# Mutating a nanobody against a cupin barrel protein

The starting design was a 126-residue nanobody (VHH) that could not be placed with confidence anywhere on its target, the Cupin 2 conserved barrel domain protein of Desulfocurvibacter africanus. All structures and binding outcomes here were predicted by computer, and none was measured.

Target sequence, possibly one domain of the protein: MSESQEKASSRPGPSRKIVVLEDSFRVTEMTLPPGGEVRPHRHTWMTDVFYGLAGELLLKVEGQEAFRLACGASAEVRPGLLHGARNVGADEGRFLLVQHGGRYDFVEPSEDMAE

Starting nanobody: QVQLQESGGGLVQAGGSLRLSCAASGGTFSKYAFAWFRQAPGKAREFAAGIRRSGSSTDYEDSVKGRFTISRDNAKNTMYLQMNSLKPEDTAVYYCAAVLGAGSGQFVEEYEFSYWGKGTQVTVSS

Backbone model:
């Protein structure tokens, strides 16, 4: 059984290389080290498009089966859906992230419940 | 969509104090995190101070810790930066920045914020 929910904050996060950064359209090359994670979050306005570049990446989207984002594979996450990603391989994982359709935000479940 | 307007900049003597305001309109203020960035002449724009939605979680760049205080007044839809013990090296254009939610990483990079004011000039003379 995975410990990801209990220890998500301790997993290394992504690094980014900015390709395009505009008000409602962003393209970044994302890198996740082995065991790395993009923590569960949602975007209020943006649609995320994931395009696999390298490594063994697992994309989890609320209400959907986990999706292996292999090199050349792609997946779309519509606004409002909770999603995250994890590098389940032994090598560096890389993907292209295209975000469009609105302003950038990053809403985590714990931040929504802050006191 | 939120719109941000800075005010309170100006000329001040070293050792003095200044309070910057960032008025926000067009959104639910309490759902946003805010930050101040500053850009000195000839330098990249850099993080100075940030405040999360609750107001109790704040971050400061090392060179301003103990001198600058970020705060927010949700009733007035306004974020503030109280700047004390000002030094000539604090001279910069100060920008208010906002993002809905908490951002995706350390809360200190420009790409984590999606709304920006036009900036207000702070000049500290010796």
């Amino acid at each position: 059984m995975s410990e990801s929910q209990e220890k998500a904050s301790s997993r290394p996060g992504p690094s980014r290389k900015i390709v395009v950064l505009e008000d409602s359209f962003r393209v970044t090359e994302m890198t996740l080290p082995p065991g790395g994670e993009v923590r569960p979050h949602r975007h209020t306005w943006m649609t995320d498009v994931f395009y696999g570049l390298a490594g063994e990446l697992l994309l989890k989207v609320e209400g959907q089966e986990a999706f292996r984002l292999a090199c050349g594979a792609s997946a779309e996450v519509r606004p409002g859906l909770l999603h995250g990603a994890r590098n389940v391989g032994a090598d560096e994982g890389r993907f292209l992230l295209v975000q469009h359709g609105g302003r950038y935000d990053f809403v985590e479940p714990s931040e929504d419940m802050a006191e | 969509q939120v719109q941000l307007q800075e005010s309170g900049g100006g000329l001040v003597q070293a050792g003095g104090s200044l309070r910057l305001s960032c008025a926000a309109s067009g959104g639910t203020f309490s759902k946003y995190a805010f930050a101040w960035f500053r850009q000195a002449p000839g330098k990249a724009r850099e993080f100075a101070a940030g405040i999360r939605r609750s107001g109790s979680s704040t971050d400061y760049e090392d060179s301003v810790k103990g001198r600058f205080t970020i705060s927010r007044d949700n009733a007035k839809n306004t974020m503030y930066l109280q700047m004390n013990s000002l030094k000539p090296e604090d001279t910069a254009v100060y920008y208010c920045a906002a993002v809905l939610g908490a951002g995706s990483g350390q809360f200190v990079e420009e790409y984590e914020f999606s709304y920006w004011g036009k900036g207000t000039q702070v000049t500290v003379s010796s």

Residues are numbered sequentially along each chain, without an antibody numbering scheme. Every mutation was in the nanobody, and each mutant was built on the running best and compared with it.

## A102G

A102G, in the CDR3 loop, came out ahead of the starting design in the prediction. The nanobody now took up a defined position, with G102 making a backbone-to-backbone hydrogen bond to target F106. Glycine lacks alanine's methyl group and allows more backbone angles, either of which may have let the main chains meet. This mutant became the running best.

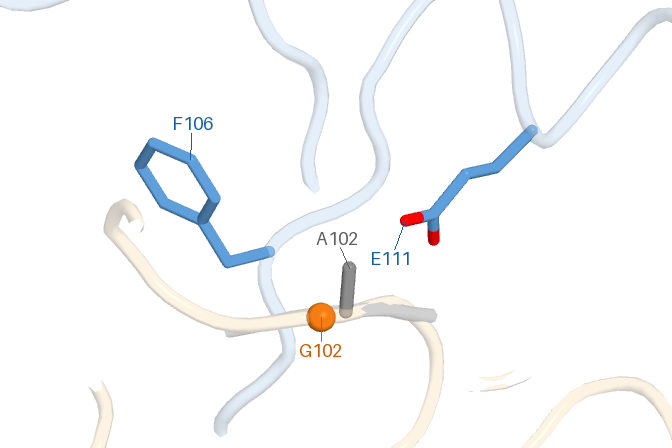
A102G is shown with the old side chain in gray, the new residue in orange, and target F106 and E111 in blue. Only one of the repeated predictions is pictured each time, with dashes for its possible hydrogen bonds; a bond that most other predictions lack is treated as absent in the text.

## G101L

G101L, one position earlier in CDR3, underperformed by a wide margin in silico. G101 had only brushed target F106, V107 and E111, yet with leucine there the nanobody had no reliable placement. A glycine with little contact can still matter, perhaps because the loop needs its flexibility or has no room for a side chain. G101 stayed.

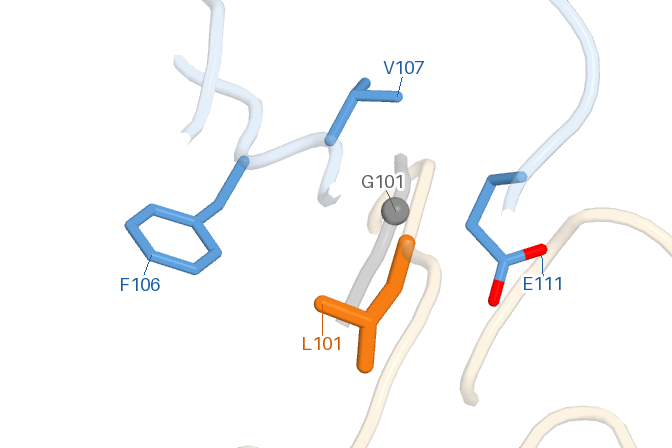
G101L is shown beside target F106, V107 and E111.

## Y111E

With Y111E, farther along CDR3, the modelled interaction got much weaker. The tyrosine had rested against R16, I18 and L21 on the target's strands, while its backbone hydrogen-bonded to target R26. With glutamate, no convincing complex emerged. Despite the nearby arginines, this patch seemed to need nonpolar contact that a short, charged side chain could not supply. The mutation was dropped.

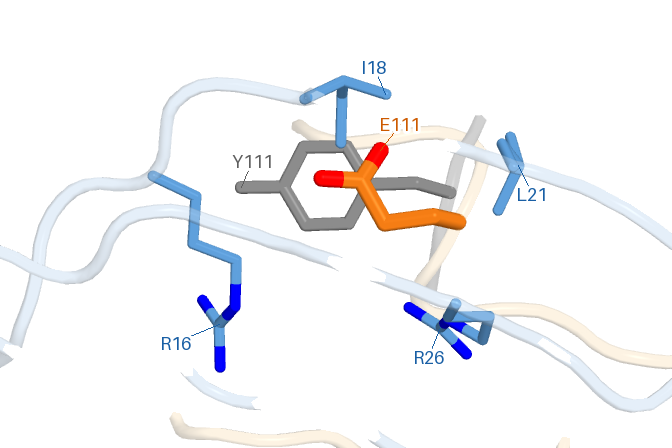
Y111E is shown with target R16, I18, L21 and R26.

## G103W

The CDR3 mutation G103W was expected to hurt binding. G103 had lightly touched target R39 and F106, and tryptophan left the nanobody's position uncertain. The bulky indole may have crowded the loop where it ran close to the target, so the running best remained A102G alone.

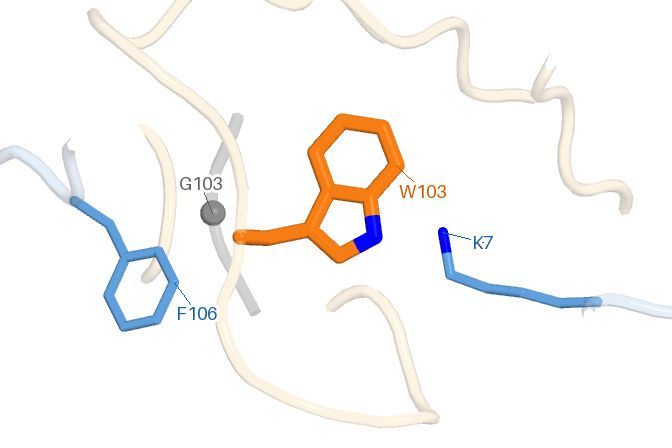
G103W is shown with target K7 and F106.

## Y115V

Y115V, at the end of CDR3, came out behind in the prediction. Y115 had lain against target R103 and hydrogen-bonded to it, whereas the valine mutant found no dependable binding position. Tyrosine offers arginine a flat ring and a hydroxyl, and valine probably lacked the reach to replace them. Y115 was retained.

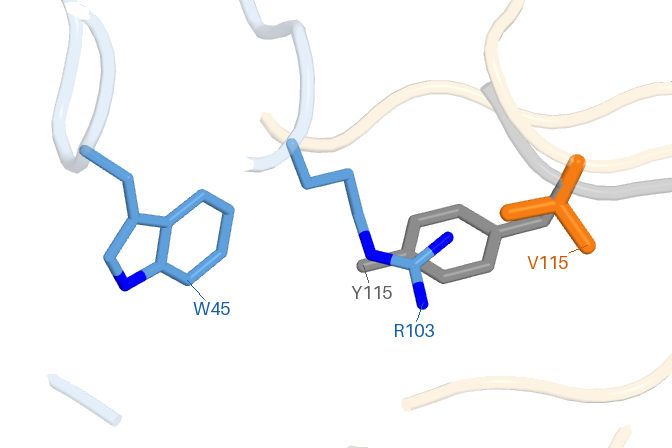
Y115V is shown near target W45 and R103.

## G101V

G101V fell far behind the running best in silico. The glycine's glancing contacts with target F106, V107 and E111 again gave way to an uncertain complex. Valine is smaller than leucine but fared similarly, suggesting that this part of CDR3 needed glycine's minimal size or backbone freedom. The mutant was set aside.

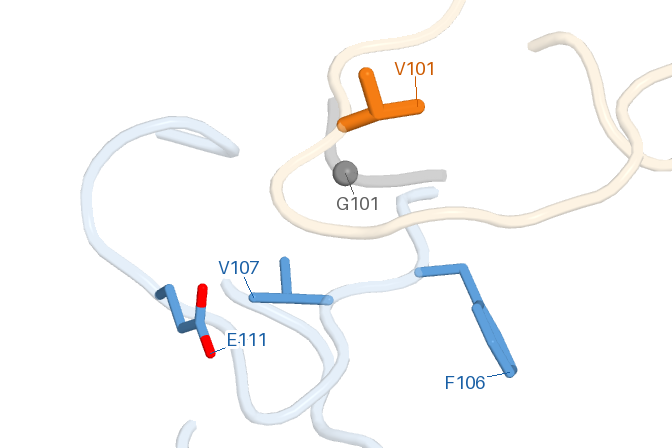
G101V is shown with target F106, V107 and E111.

## G105P/V108N

The CDR3 double mutant G105P/V108N outperformed the running best in silico. G105 had grazed target R39, whereas P105 sat against target F106. Nanobody G103 also gained a main-chain hydrogen bond to the backbone of that phenylalanine. Neither valine nor asparagine at nanobody position 108 held a lasting contact with the target.

Proline restricts the backbone and pairs well with aromatic rings, so it may have steadied the loop. The mutations were not tested separately, however, and neither can take the credit alone. Both were carried forward with A102G.

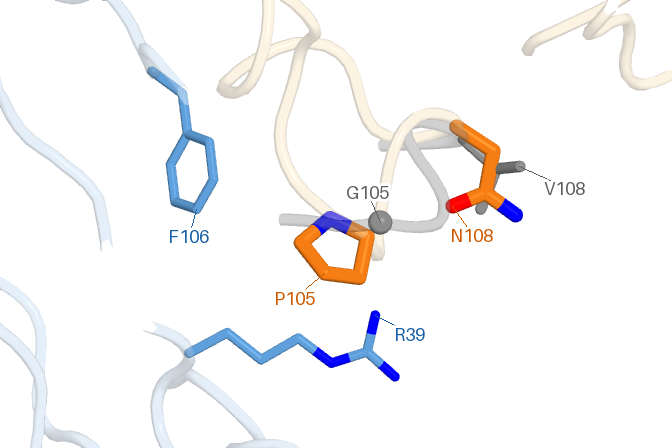
G105P/V108N is shown with target R39 and F106.

## E112Y

E112Y, also in CDR3, made the modelled interaction weaker. E112 had formed a salt bridge with target R16 and a hydrogen bond to target Y104. Tyrosine leaned on R16 and hydrogen-bonded to it, but gave up the charge pair and the Y104 bond. Nanobody Q106 also lost its hydrogen bond to R16. New contacts from nanobody Y111 to target R26, T28 and Q99 apparently did not compensate, and E112 was kept.

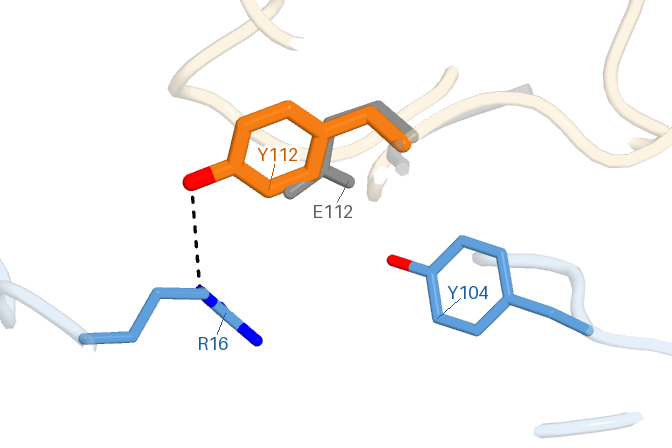
E112Y is shown beside target R16 and Y104.

## Y111N

Y111N underperformed in silico. Asparagine preserved the backbone hydrogen bond to target R26 and the contact with L21, but no longer covered R16 and I18 as tyrosine had.

The wider interface shifted too. Gains included a salt bridge from nanobody E109 to target R16, while nanobody V99, P105 and Q106 lost their contacts with target Y104, F106 and R16, respectively. As with glutamate, a small polar residue seemed poorly suited to this partly hydrophobic patch. The running best stood.

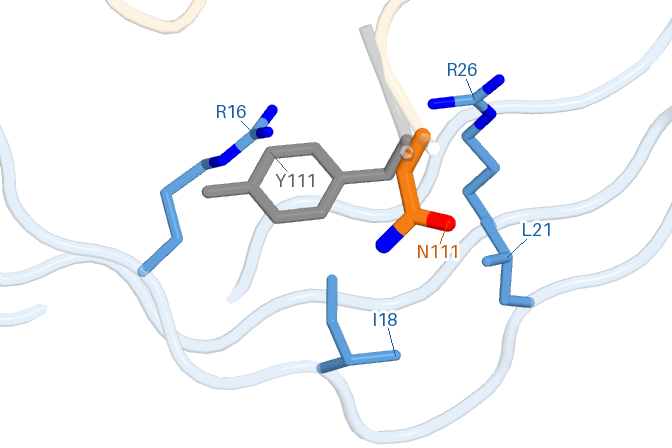
Y111N is shown with target R16, I18, L21 and R26.

## L100I

The prediction put the CDR3 mutant L100I behind the running best. Both isomers nestled against target W45 and D105 and shared a backbone hydrogen bond with target F106. Elsewhere, target Y104 lost close contact with nanobody V99 and gained it with nanobody E112. These contacts did not clearly explain the result. Isoleucine was not adopted.

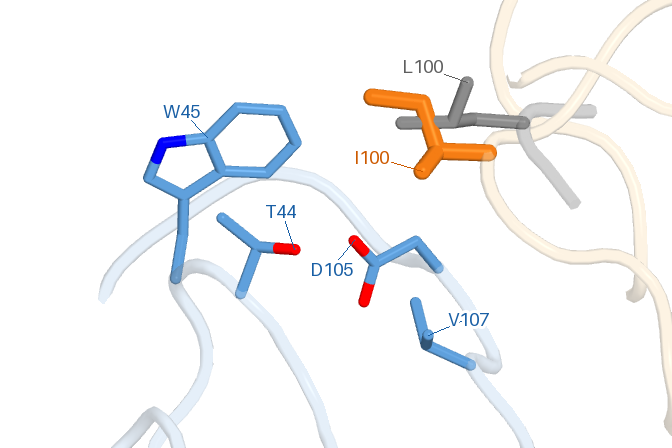
L100I is shown among target T44, W45, D105 and V107.

## Q106G

Q106G left the modelled interaction essentially unchanged. This CDR3 glutamine had hydrogen-bonded to target R16, and glycine made no persistent contact. The bond was probably worth little, as is common when water can satisfy the same polar groups. The running best kept Q106.

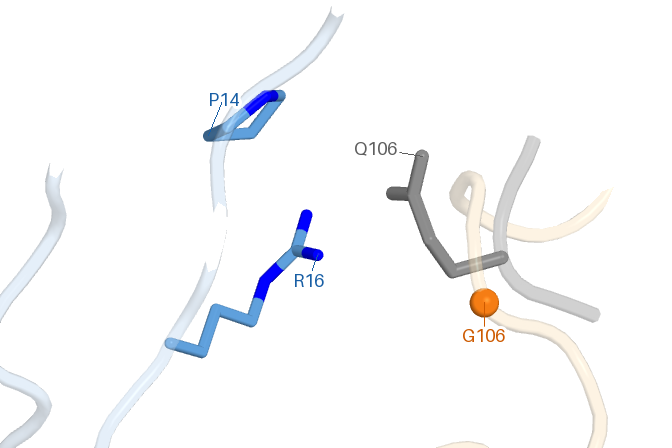
Q106G is shown near target P14 and R16.

## L100R

L100R was expected to help binding. Arginine kept leucine's contacts with target W45 and D105 and the backbone bond to F106. It added salt bridges with target D105 and E115, a hydrogen bond to T44, and contact with M113, including a hydrogen bond to its backbone. Nanobody K31, in CDR1, also settled against M113, while nanobody Q106 lost its bond to target R16.

Arginine's long stem plausibly did leucine's nonpolar job while its charged tip reached the acidic residues nearby. L100R joined the running best.

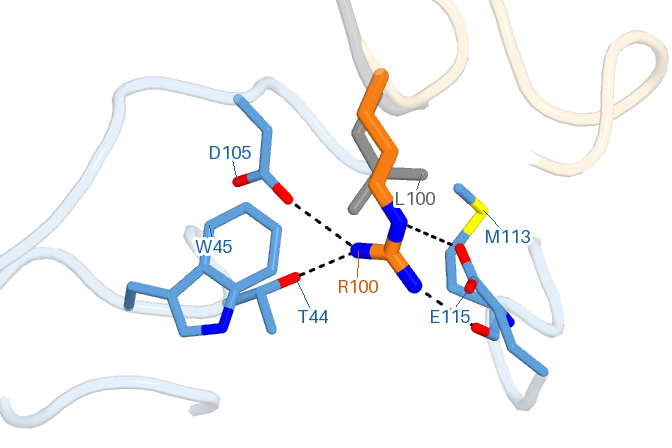
L100R is shown among target T44, W45, D105, M113 and E115.

## V99H

With V99H, next door in CDR3, the modelled interaction became far weaker. Valine had fitted against target Y104 and D105. Histidine touched these too, and also reached target F106 and hydrogen-bonded to its backbone. However, nanobody R100 lost its own backbone bond to F106, and nanobody S114 no longer rested on target R103. The larger ring may have disturbed the main-chain pairing, at a cost its new contacts could not repay. V99 stayed.

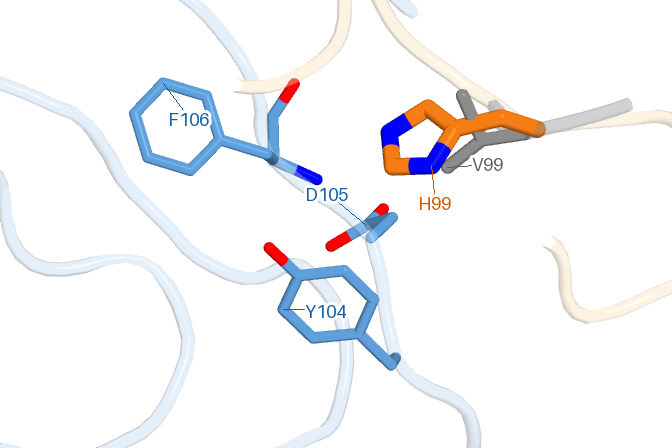
V99H is shown with target Y104, D105 and F106.

## R53S

R53S, in CDR2, came out behind in the prediction. R53 had lain alongside target E111 in a salt bridge, and serine offered only a hydrogen bond to it. Nanobody K31 also lost its packing against target M113, although framework residue Q1 gained a hydrogen bond to target R103. Losing the charge pair was the likeliest cost, and R53 was retained.

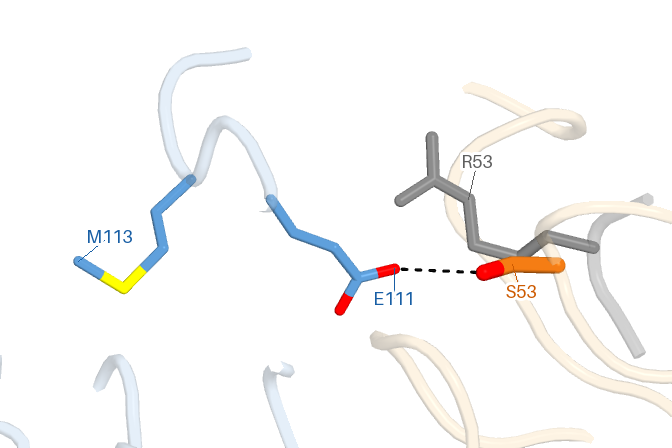
R53S is shown beside target E111 and M113.

## Y111I

Y111I outperformed the running best in silico. Isoleucine kept tyrosine's contacts with target R16, I18 and L21 and the backbone hydrogen bond to R26, and it now pressed against R26 as well. Nanobody E109 gained a salt bridge with target R16, but that had also appeared with Y111N and was unlikely to be the whole explanation. Taken with the glutamate and asparagine mutants, the result suggested that this site needed a hydrophobic side chain, though not necessarily a ring. Y111I was carried forward.

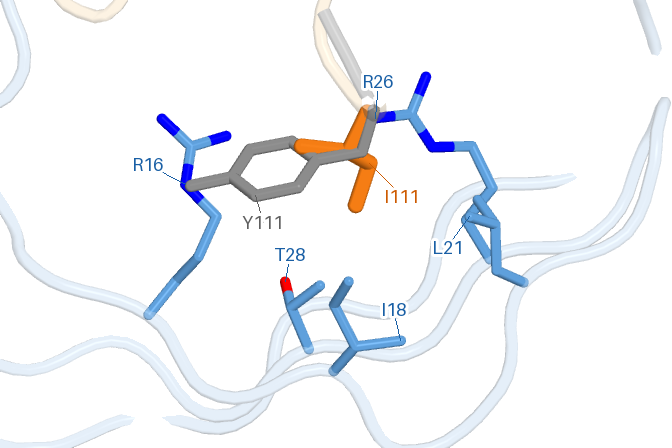
Y111I is shown with target R16, I18, L21, R26 and T28.

## The final design: L100R/A102G/G105P/V108N/Y111I

The best design overall carried these five CDR3 mutations. It came out far ahead of the starting nanobody in the prediction, and its interface was modelled with confidence.

Final nanobody: QVQLQESGGGLVQAGGSLRLSCAASGGTFSKYAFAWFRQAPGKAREFAAGIRRSGSSTDYEDSVKGRFTISRDNAKNTMYLQMNSLKPEDTAVYYCAAVRGGGSPQFNEEIEFSYWGKGTQVTVSS

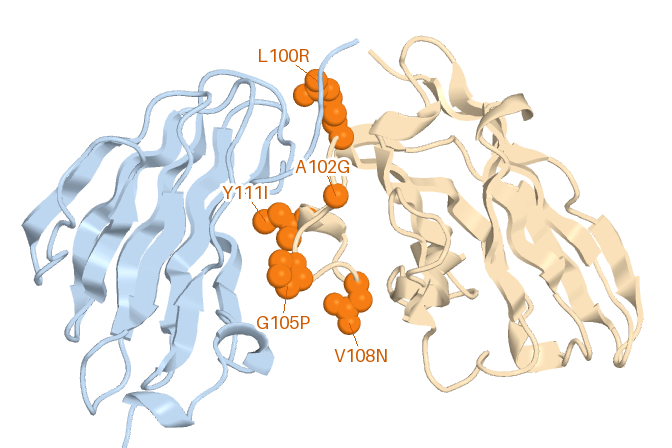
The final complex is shown with the target in pale blue, the nanobody in pale orange, and the side chains that differ from the start as orange spheres.

## What this target wants from a binder

The predictions favored a CDR3 lying closely along the target loop from R103 to F106. At its center, the backbones of nanobody R100, G102 and G103 hydrogen-bonded to the backbone of target F106, with nanobody S104 and P105 resting against the same residue. This stretch of the nanobody did best with a compact valine at 99, glycines from 101 to 103, and proline at 105, which was tested only alongside N108.

Around that core, the predictions favored complementary charges: nanobody R100 facing target D105, nanobody R53 facing target E111, and nanobody E109 and E112 facing target R16. They also preferred a hydrophobic residue at nanobody position 111, with isoleucine the best of those tried against target I18 and L21, and tyrosine at 115 against target R103. The side chain of nanobody Q106 appeared dispensable.

By the same predictions, the changes to avoid in the binder were added bulk at 99, 101 or 103, isoleucine at 100, a short polar or acidic residue at 111, valine at 115, and loss of the charge at 53 or 112.